A helical minibinder meets a bacterial HEPN domain protein

The starting design is a 67-residue binder with three helices, set against the bacterial HEPN domain-containing protein pEK499-p136.

Target: MPDRTKLLVHLRRLSGLFENAFRNGPDGTLEGKFASEHPVFIHYGCAFYLAGCLAFLEGEDEAYSWNNPGTNSPDFDTFVDSYPAKPKDSYGSRGINKANMNVLAEVRNAVVHNDGDLAKNRNKQSMAMVVAANLPGVILSGSEITLEAPFLEFVRVAMLAVRNYHGEF

Starting binder: MTKEEEEDLEEFKKMTPEEQLKELAKIIGDIVKELAGEDESSEKLRKLAEKYDEEVAKEIKKLRKKK

The two are predicted to dock like this:
Amino acid sequence: MPDRTKLLVHLRRLSGLFENAFRNGPDGTLEGKFASEHPVFIHYGCAFYLAGCLAFLEGEDEAYSWNNPGTNSPDFDTFVDSYPAKPKDSYGSRGINKANMNVLAEVRNAVVHNDGDLAKNRNKQSMAMVVAANLPGVILSGSEITLEAPFLEFVRVAMLAVRNYHGEF
Amino acid sequence: MTKEEEEDLEEFKKMTPEEQLKELAKIIGDIVKELAGEDESSEKLRKLAEKYDEEVAKEIKKLRKKK
């Protein structure tokens, strides 16, 4: 089994540098204007970061199940599914909750597999779920998603919340 | 943030836009490499990283032609 620590370090570096590229400077940089002028580039960066983060969590779910046989937690299926529905902490006030974590998987399915088109997801409730969640930086034109920089920050905060709640990774 | 992470970010800020794009693409390659030999998830990431690399290449060409 690969060492997941290196993957997490790379994901953290990516989000820190990518966020800096979009937010530092008078116009958000790579030299101030890059992010605002190049939405397709931003979209794929956000899509990749989301896909990488969810792939990491899927690998952690497998490791957790292997290391905790016979646990008395019948509701724990994944780090995402076990996350609280109505957290009272600062992560909850930022929109991190069980429902919105599940919406991230639907966004990933659309942007990775279906060219951003939620209508093509296997889950026929995908569009309704994404609309209801109204996640920051998720822009809909019909059933098609465009991702903007605030979405990357939301995903980064979600990763921190999951780590804090489970005390792992 | 660790001291190393702070230094890494400060060095990134000093890069030209072309250098910054190349650094981001390199990190994406490192992530794909760590997932090499994984299942369907790593193949999905490879395809997405290819689309990202195409966009990086387009932007580098724009930057070089601007001057």

The binder's first helix lies by target Arg12, Arg13 and Leu17. Its second runs along target Leu7, His10 and Leu14, and its third covers the target's aromatic patch of Phe41, Tyr44 and Phe48. All structures and binding effects here are computed estimates, still needing experimental confirmation.

Mutations are always in the binder. Each mutant is compared with the parent, the best design so far, and is discarded unless it improves on it.

Problem: With glutamate in place of Asp8, serine in place of Lys44 and valine in place of Leu45, is the binder predicted to attach better?

Solution: No, about as before. Glu8 keeps the salt bridge to target Arg13. Val45 only grazes target Phe48, but Ser44 adds a hydrogen bond to target His113, which may compensate.

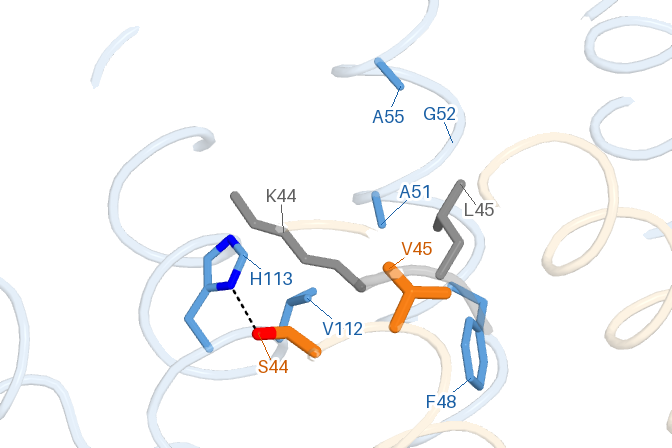
Ser44 and Val45 near target Phe48, Val112 and His113, with old side chains gray, new ones orange and target residues blue. These views use one predicted model apiece and draw its polar contacts as dashes; the text follows the consensus of the predictions, so the two can differ.

Problem: What is the predicted binding consequence of glutamine in place of Glu40 and valine in place of Leu45?

Solution: Decline. Loop position 40 makes no lasting contact either way. The shorter Val45 loses target Phe48, the likelier cause.

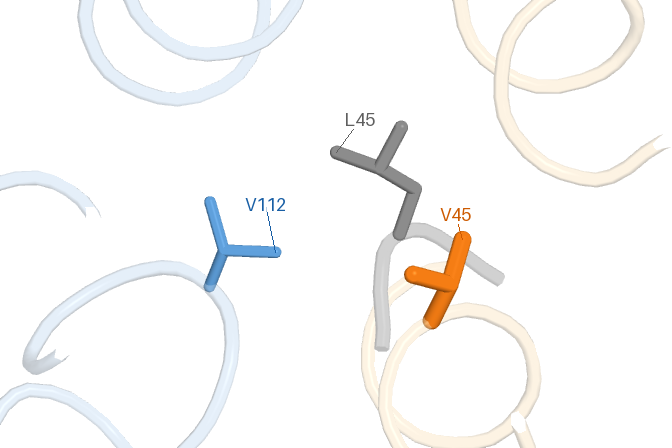
Valine in place of Leu45, near target Val112.

Problem: What's the expected binding outcome of arginine in place of Ser41, aspartate in place of Leu45 and tyrosine in place of Glu55?

Solution: A large reduction, with no reliable placement on the target. Leu45 lay against target Phe48, and Glu55 against target Val40 and Tyr44. Burying a charge beside Phe48 is plausibly costly, though the other mutations may contribute.

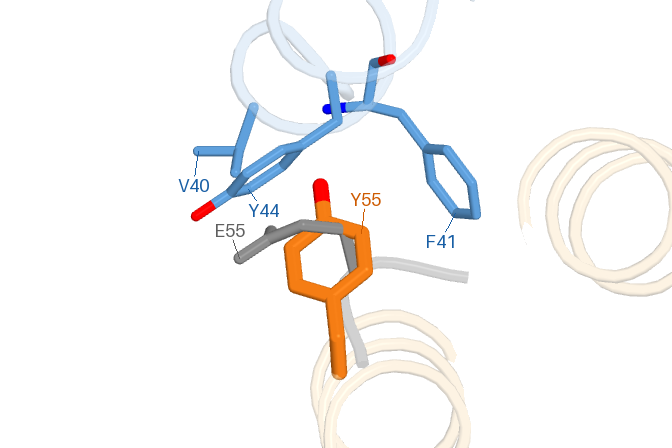
Tyrosine in place of Glu55, with target Val40, Phe41 and Tyr44.

Problem: Do phenylalanine in place of Glu34 and asparagine in place of Leu45 strengthen or weaken the modelled complex?

Solution: They weaken it. Phe34 keeps target Leu7 and trades target Lys6 for Asp3 and Arg4. Polar Asn45 loses target Phe48, probably giving up useful hydrophobic contact.

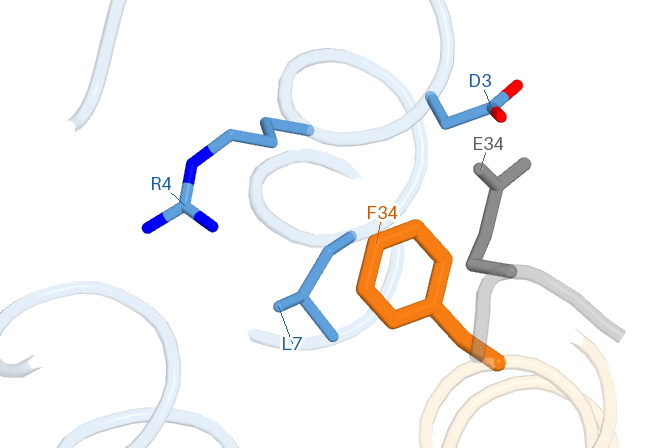
Phenylalanine in place of Glu34, with target Asp3, Arg4 and Leu7.

Problem: Is attachment predicted to improve with proline in place of Leu9 and phenylalanine in place of Ile27?

Solution: No, it is much poorer, and the binder's position is uncertain. Leu9 touched target Leu17 and Asn20, and Ile27 touched target Arg13 and Leu14. Proline may break the first helix, or the ring may crowd the interface.

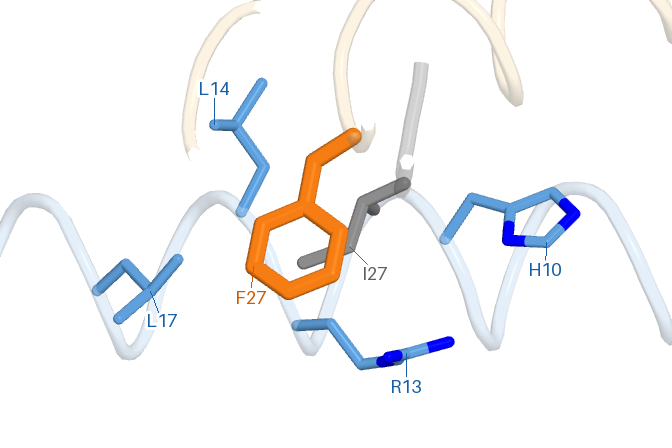
Phenylalanine in place of Ile27, with target His10, Arg13, Leu14 and Leu17.

Problem: Which word describes the predicted binding effect of glutamine in place of Phe12 and glycine in place of Glu38?

Solution: None. Like the ring before it, Gln12 touches target Leu17, and it adds hydrogen bonds to the target backbone at Arg13 and Leu17. These may offset losing Glu38's salt bridge to target Arg4.

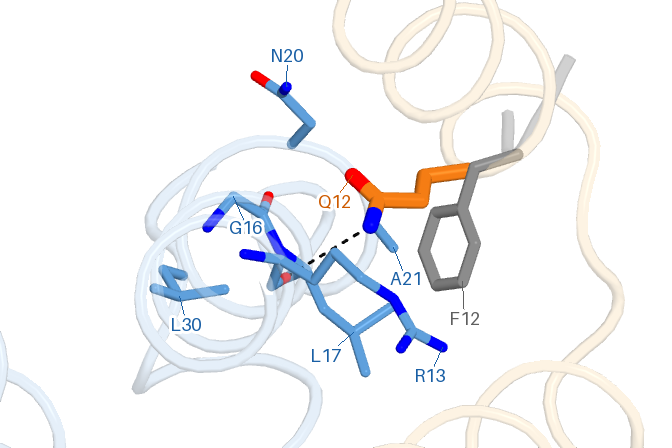
Glutamine in place of Phe12, with target Arg13, Leu17 and Ala21.

Problem: What's the computed binding outcome of alanine in place of Glu5 and glutamate in place of Lys44?

Solution: A reduction. Glu44 adds a hydrogen bond to target His113, but Ala5 cannot pair with target Arg12, and the binder's Leu45 slips off target Phe48. Either loss could matter.

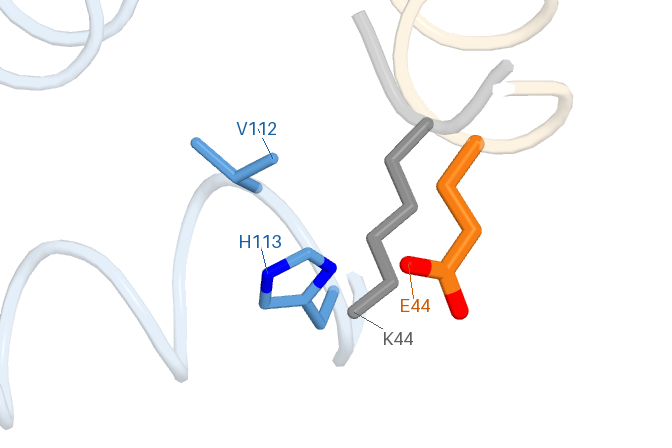
Glutamate in place of Lys44, with target Val112 and His113.

Problem: Do glycine in place of Glu23, glycine in place of Glu38 and glutamine in place of Lys51 strengthen or weaken the predicted complex?

Solution: They weaken it. Salt bridges to target Arg13, Arg4 and Asp115 disappear, respectively. Gly38 was tolerated earlier, so suspicion falls more on the other two.

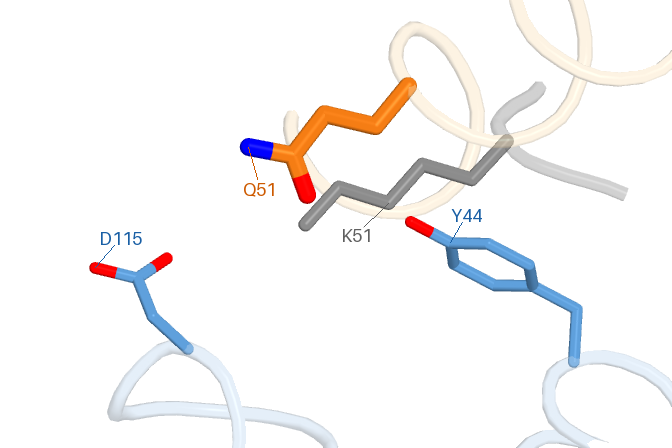
Glutamine in place of Lys51, with target Tyr44 and Asp115.

Problem: With isoleucine in place of Leu9, phenylalanine in place of Tyr52 and asparagine in place of Glu59, is the binder expected to attach better?

Solution: Yes, it attaches better. Phe52 keeps target Phe41 and Tyr44 and also reaches Phe48; a ring without a hydroxyl may suit this oily patch. Ile9 trades target Leu17 for Gly16, while Asn59 retains a hydrogen bond to target His38 and touches Phe41. The three cannot be credited separately, and all carry forward into the new parent.

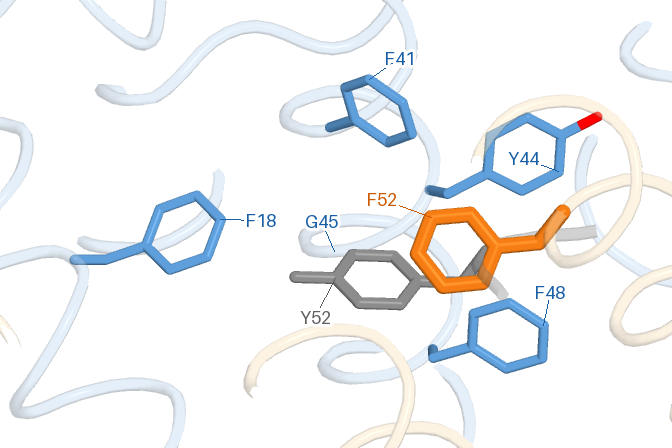
Phenylalanine in place of Tyr52, with target Phe41, Tyr44 and Phe48.

Problem: What is the modelled binding consequence of asparagine in place of Leu45 and serine in place of Ala49?

Solution: Decline, and a steep one. Both original side chains rested on target Phe48, and neither polar replacement holds a contact. The binder's Phe52 loses that ring too, suggesting that it needs nonpolar neighbours.

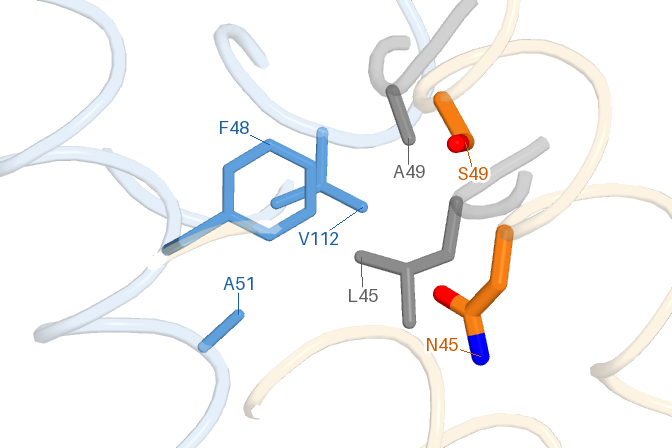
Asn45 and Ser49, with target Phe48, Ala51 and Val112.

Problem: What's the predicted binding outcome of tyrosine in place of Leu21, alanine in place of Val32 and valine in place of Leu35?

Solution: A large reduction. Tyr21 adds target His38 to its contacts, and Ala32 still touches target Phe48. Val35 exchanges target Leu7 and Gly52 for Ala55. Added bulk at one end of the helix and less at the other may spoil the fit.

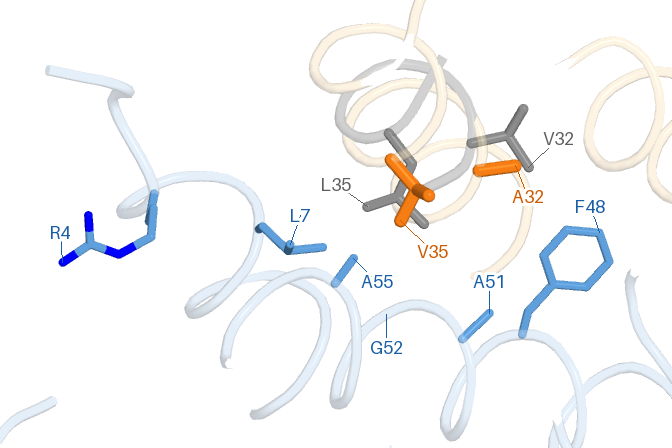
Val35 and Ala32, with target Leu7, Phe48, Gly52 and Ala55.

Problem: Do glutamine in place of Asp30, methionine in place of Val32 and phenylalanine in place of Ala49 strengthen or weaken the computed complex?

Solution: They do neither. Gln30 adds a hydrogen bond to target His10. Met32 and Phe49 stay on target Phe48, but the binder's Phe52 loses it, so the larger side chains may merely redistribute the packing.

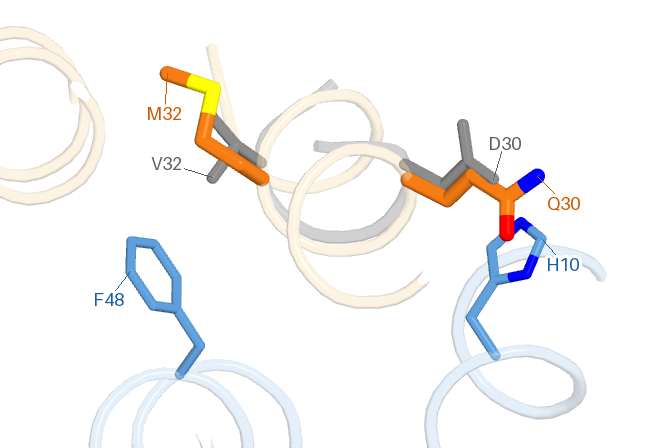
Gln30 and Met32, with target His10 and Phe48.

Problem: Is the binder predicted to attach better with glutamine in place of Leu24 and glycine in place of Lys44?

Solution: Yes, it attaches better. Leu24 only brushed the target in the parent. Gln24 rests against target Leu17 and Phe41 and hydrogen bonds to the latter's backbone, plausibly anchoring the helix. Gly44 largely gives up target His113, and the binder's Asp8 takes over the salt bridge to target Arg12 from Glu5. Both mutations join the parent, their separate effects unknown.

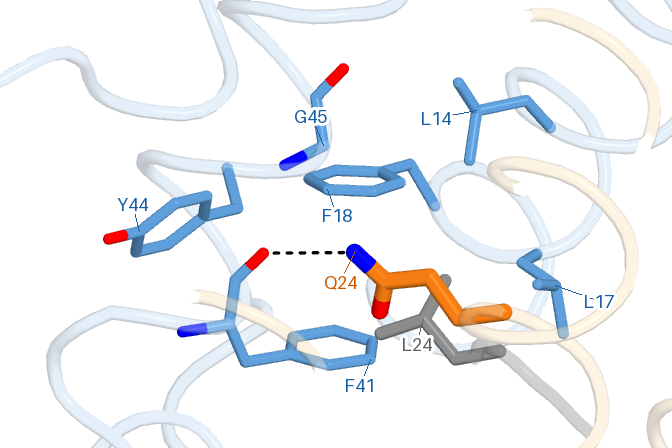
Glutamine in place of Leu24, with target Leu17, Phe18 and Phe41.

Problem: Which word sums up the expected binding effect of aspartate in place of Glu23 and phenylalanine in place of Leu35?

Solution: Decline, a large one. Phe35 keeps target Ala55 and adds Leu7, but Asp23 loses the salt bridge to target Arg13. The charge is unchanged, so reach may be what matters. The binder's Asp8 also loses its bridge to target Arg12.

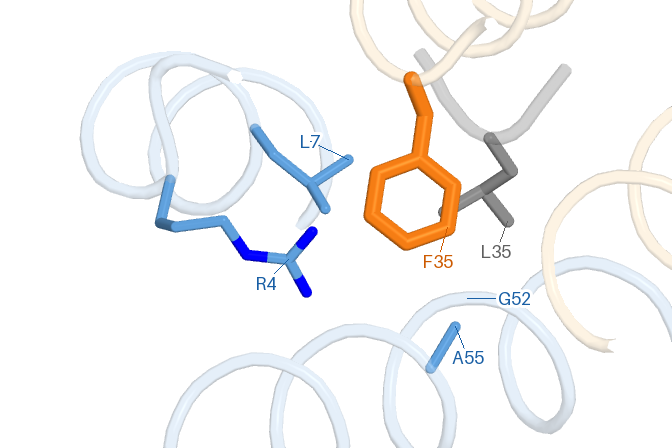
Phenylalanine in place of Leu35, with target Leu7 and Ala55.

Problem: What's the modelled binding outcome of tyrosine in place of Glu4, glutamine in place of Asp8 and tyrosine in place of Thr16?

Solution: A large reduction, with no dependable bound arrangement. Glu4 touched target Arg12, Asp8 paired with both Arg12 and Arg13, and Thr16 made no lasting contact. Removing two acids beside these arginines is a likely cause.

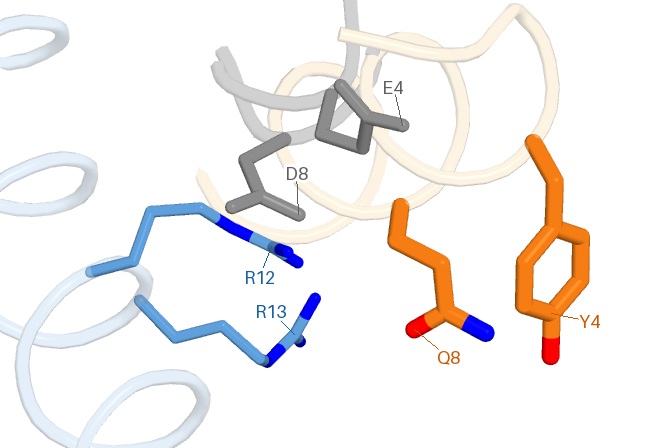
Gln8 and Tyr4 overlaid on the parent's pose, with target Arg12 and Arg13.

Problem: On the present parent, do glutamine in place of Glu40 and valine in place of Leu45 strengthen or weaken the predicted complex?

Solution: They do neither. Gln40 again finds no partner, and Val45 loosens contact with target Phe48 and Val112. The same pair hurt the starting design, so its cost seems to depend on the surrounding sequence.

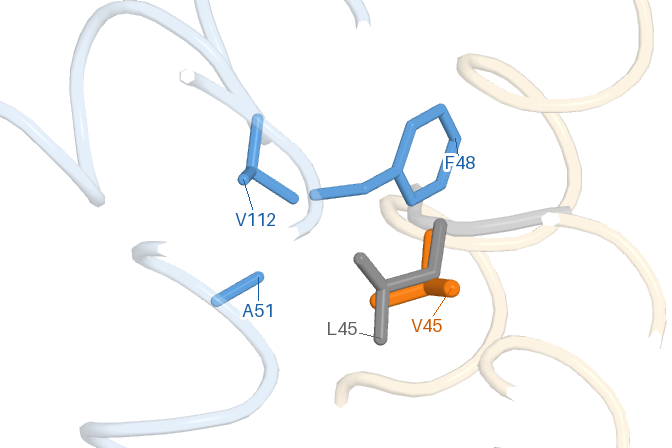
Valine in place of Leu45, with target Phe48, Ala51 and Val112.

Problem: With phenylalanine in place of Leu21 and threonine in place of Glu23, is the binder expected to attach better?

Solution: No, far less well. Phe21 adds target Phe34 to Phe41, but Thr23 cannot pair with target Arg13, and the first helix loses contacts with target Arg12. Weaker engagement of the arginines may outweigh the extra packing.

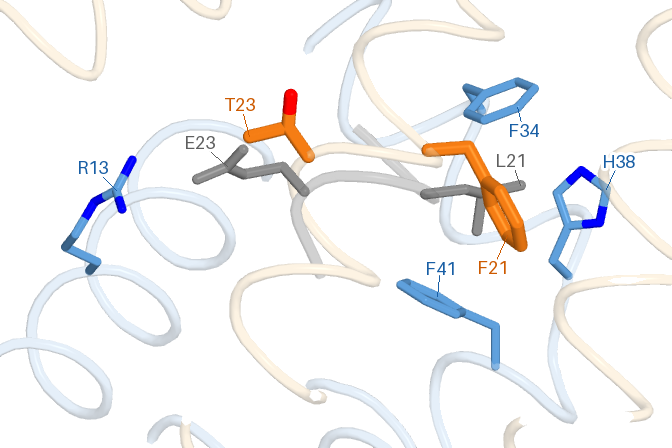
Phe21 and Thr23, with target Arg13, Phe34 and Phe41.

Problem: What is the predicted binding consequence of leucine in place of Glu38 and glutamine in place of Glu40?

Solution: Improvement. Leu38 swaps a salt bridge with target Arg4 for packing against Pro2 and Arg4. Gln40 now touches target Ala55 and hydrogen bonds to its backbone. It made no such contact alongside Val45, so the two new residues may cooperate. Both are kept.

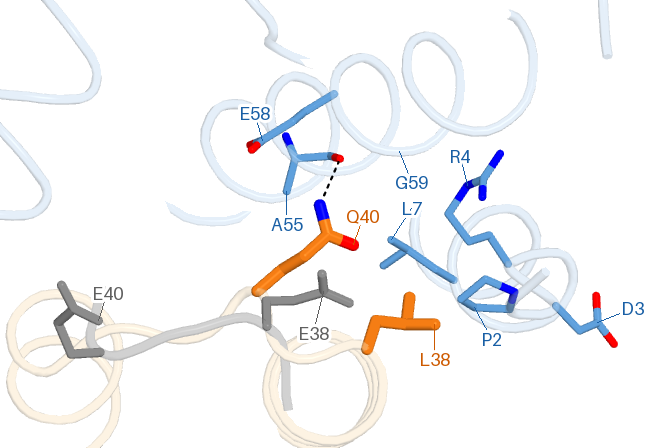
Gln40 and Leu38, with target Pro2, Arg4 and Ala55.

This mutant is the best overall, predicted to bind far better than the start, with a confidently modelled interface. It carries Ile9, Gln24, Leu38, Gln40, Gly44, Phe52 and Asn59.

Final binder: MTKEEEEDIEEFKKMTPEEQLKEQAKIIGDIVKELAGLDQSSEGLRKLAEKFDEEVAKNIKKLRKKK

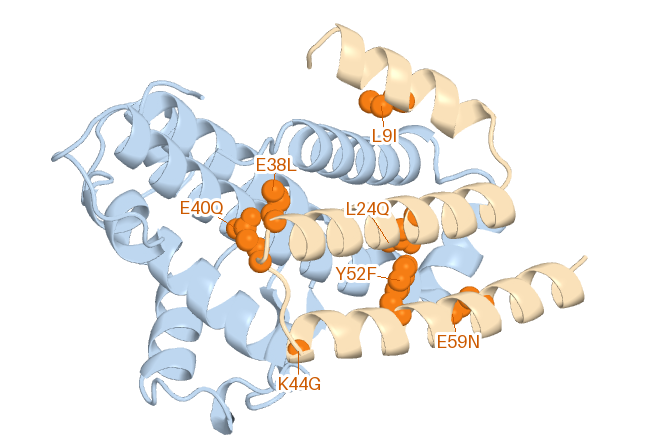
The final complex, target pale blue and binder pale orange, with side chains changed from the start as orange spheres.

What does this target want? Since mutations came in groups, the lessons are inferences. The predictions favor nonpolar side chains around target Phe48, supplied by binder Ile28, Val32, Leu45, Leu48, Ala49 and Phe52, with binder Ile27, Ile31 and Leu35 along the target's Leu7 to Leu14 stretch. They favor acids facing target Arg12 and Arg13, especially binder Asp8 and the long Glu23, and retain Lys51 opposite target Asp115. Glutamines at binder positions 24 and 40 can reach the target backbone, with leucine at 38 packing nearby.

The predictions argue against polar residues at binder position 45, shortening or neutralizing Glu23, and proline in the first helix. Rings at binder positions 21, 27 and 35 appear only in mutants predicted to bind far worse, so extra bulk there deserves caution.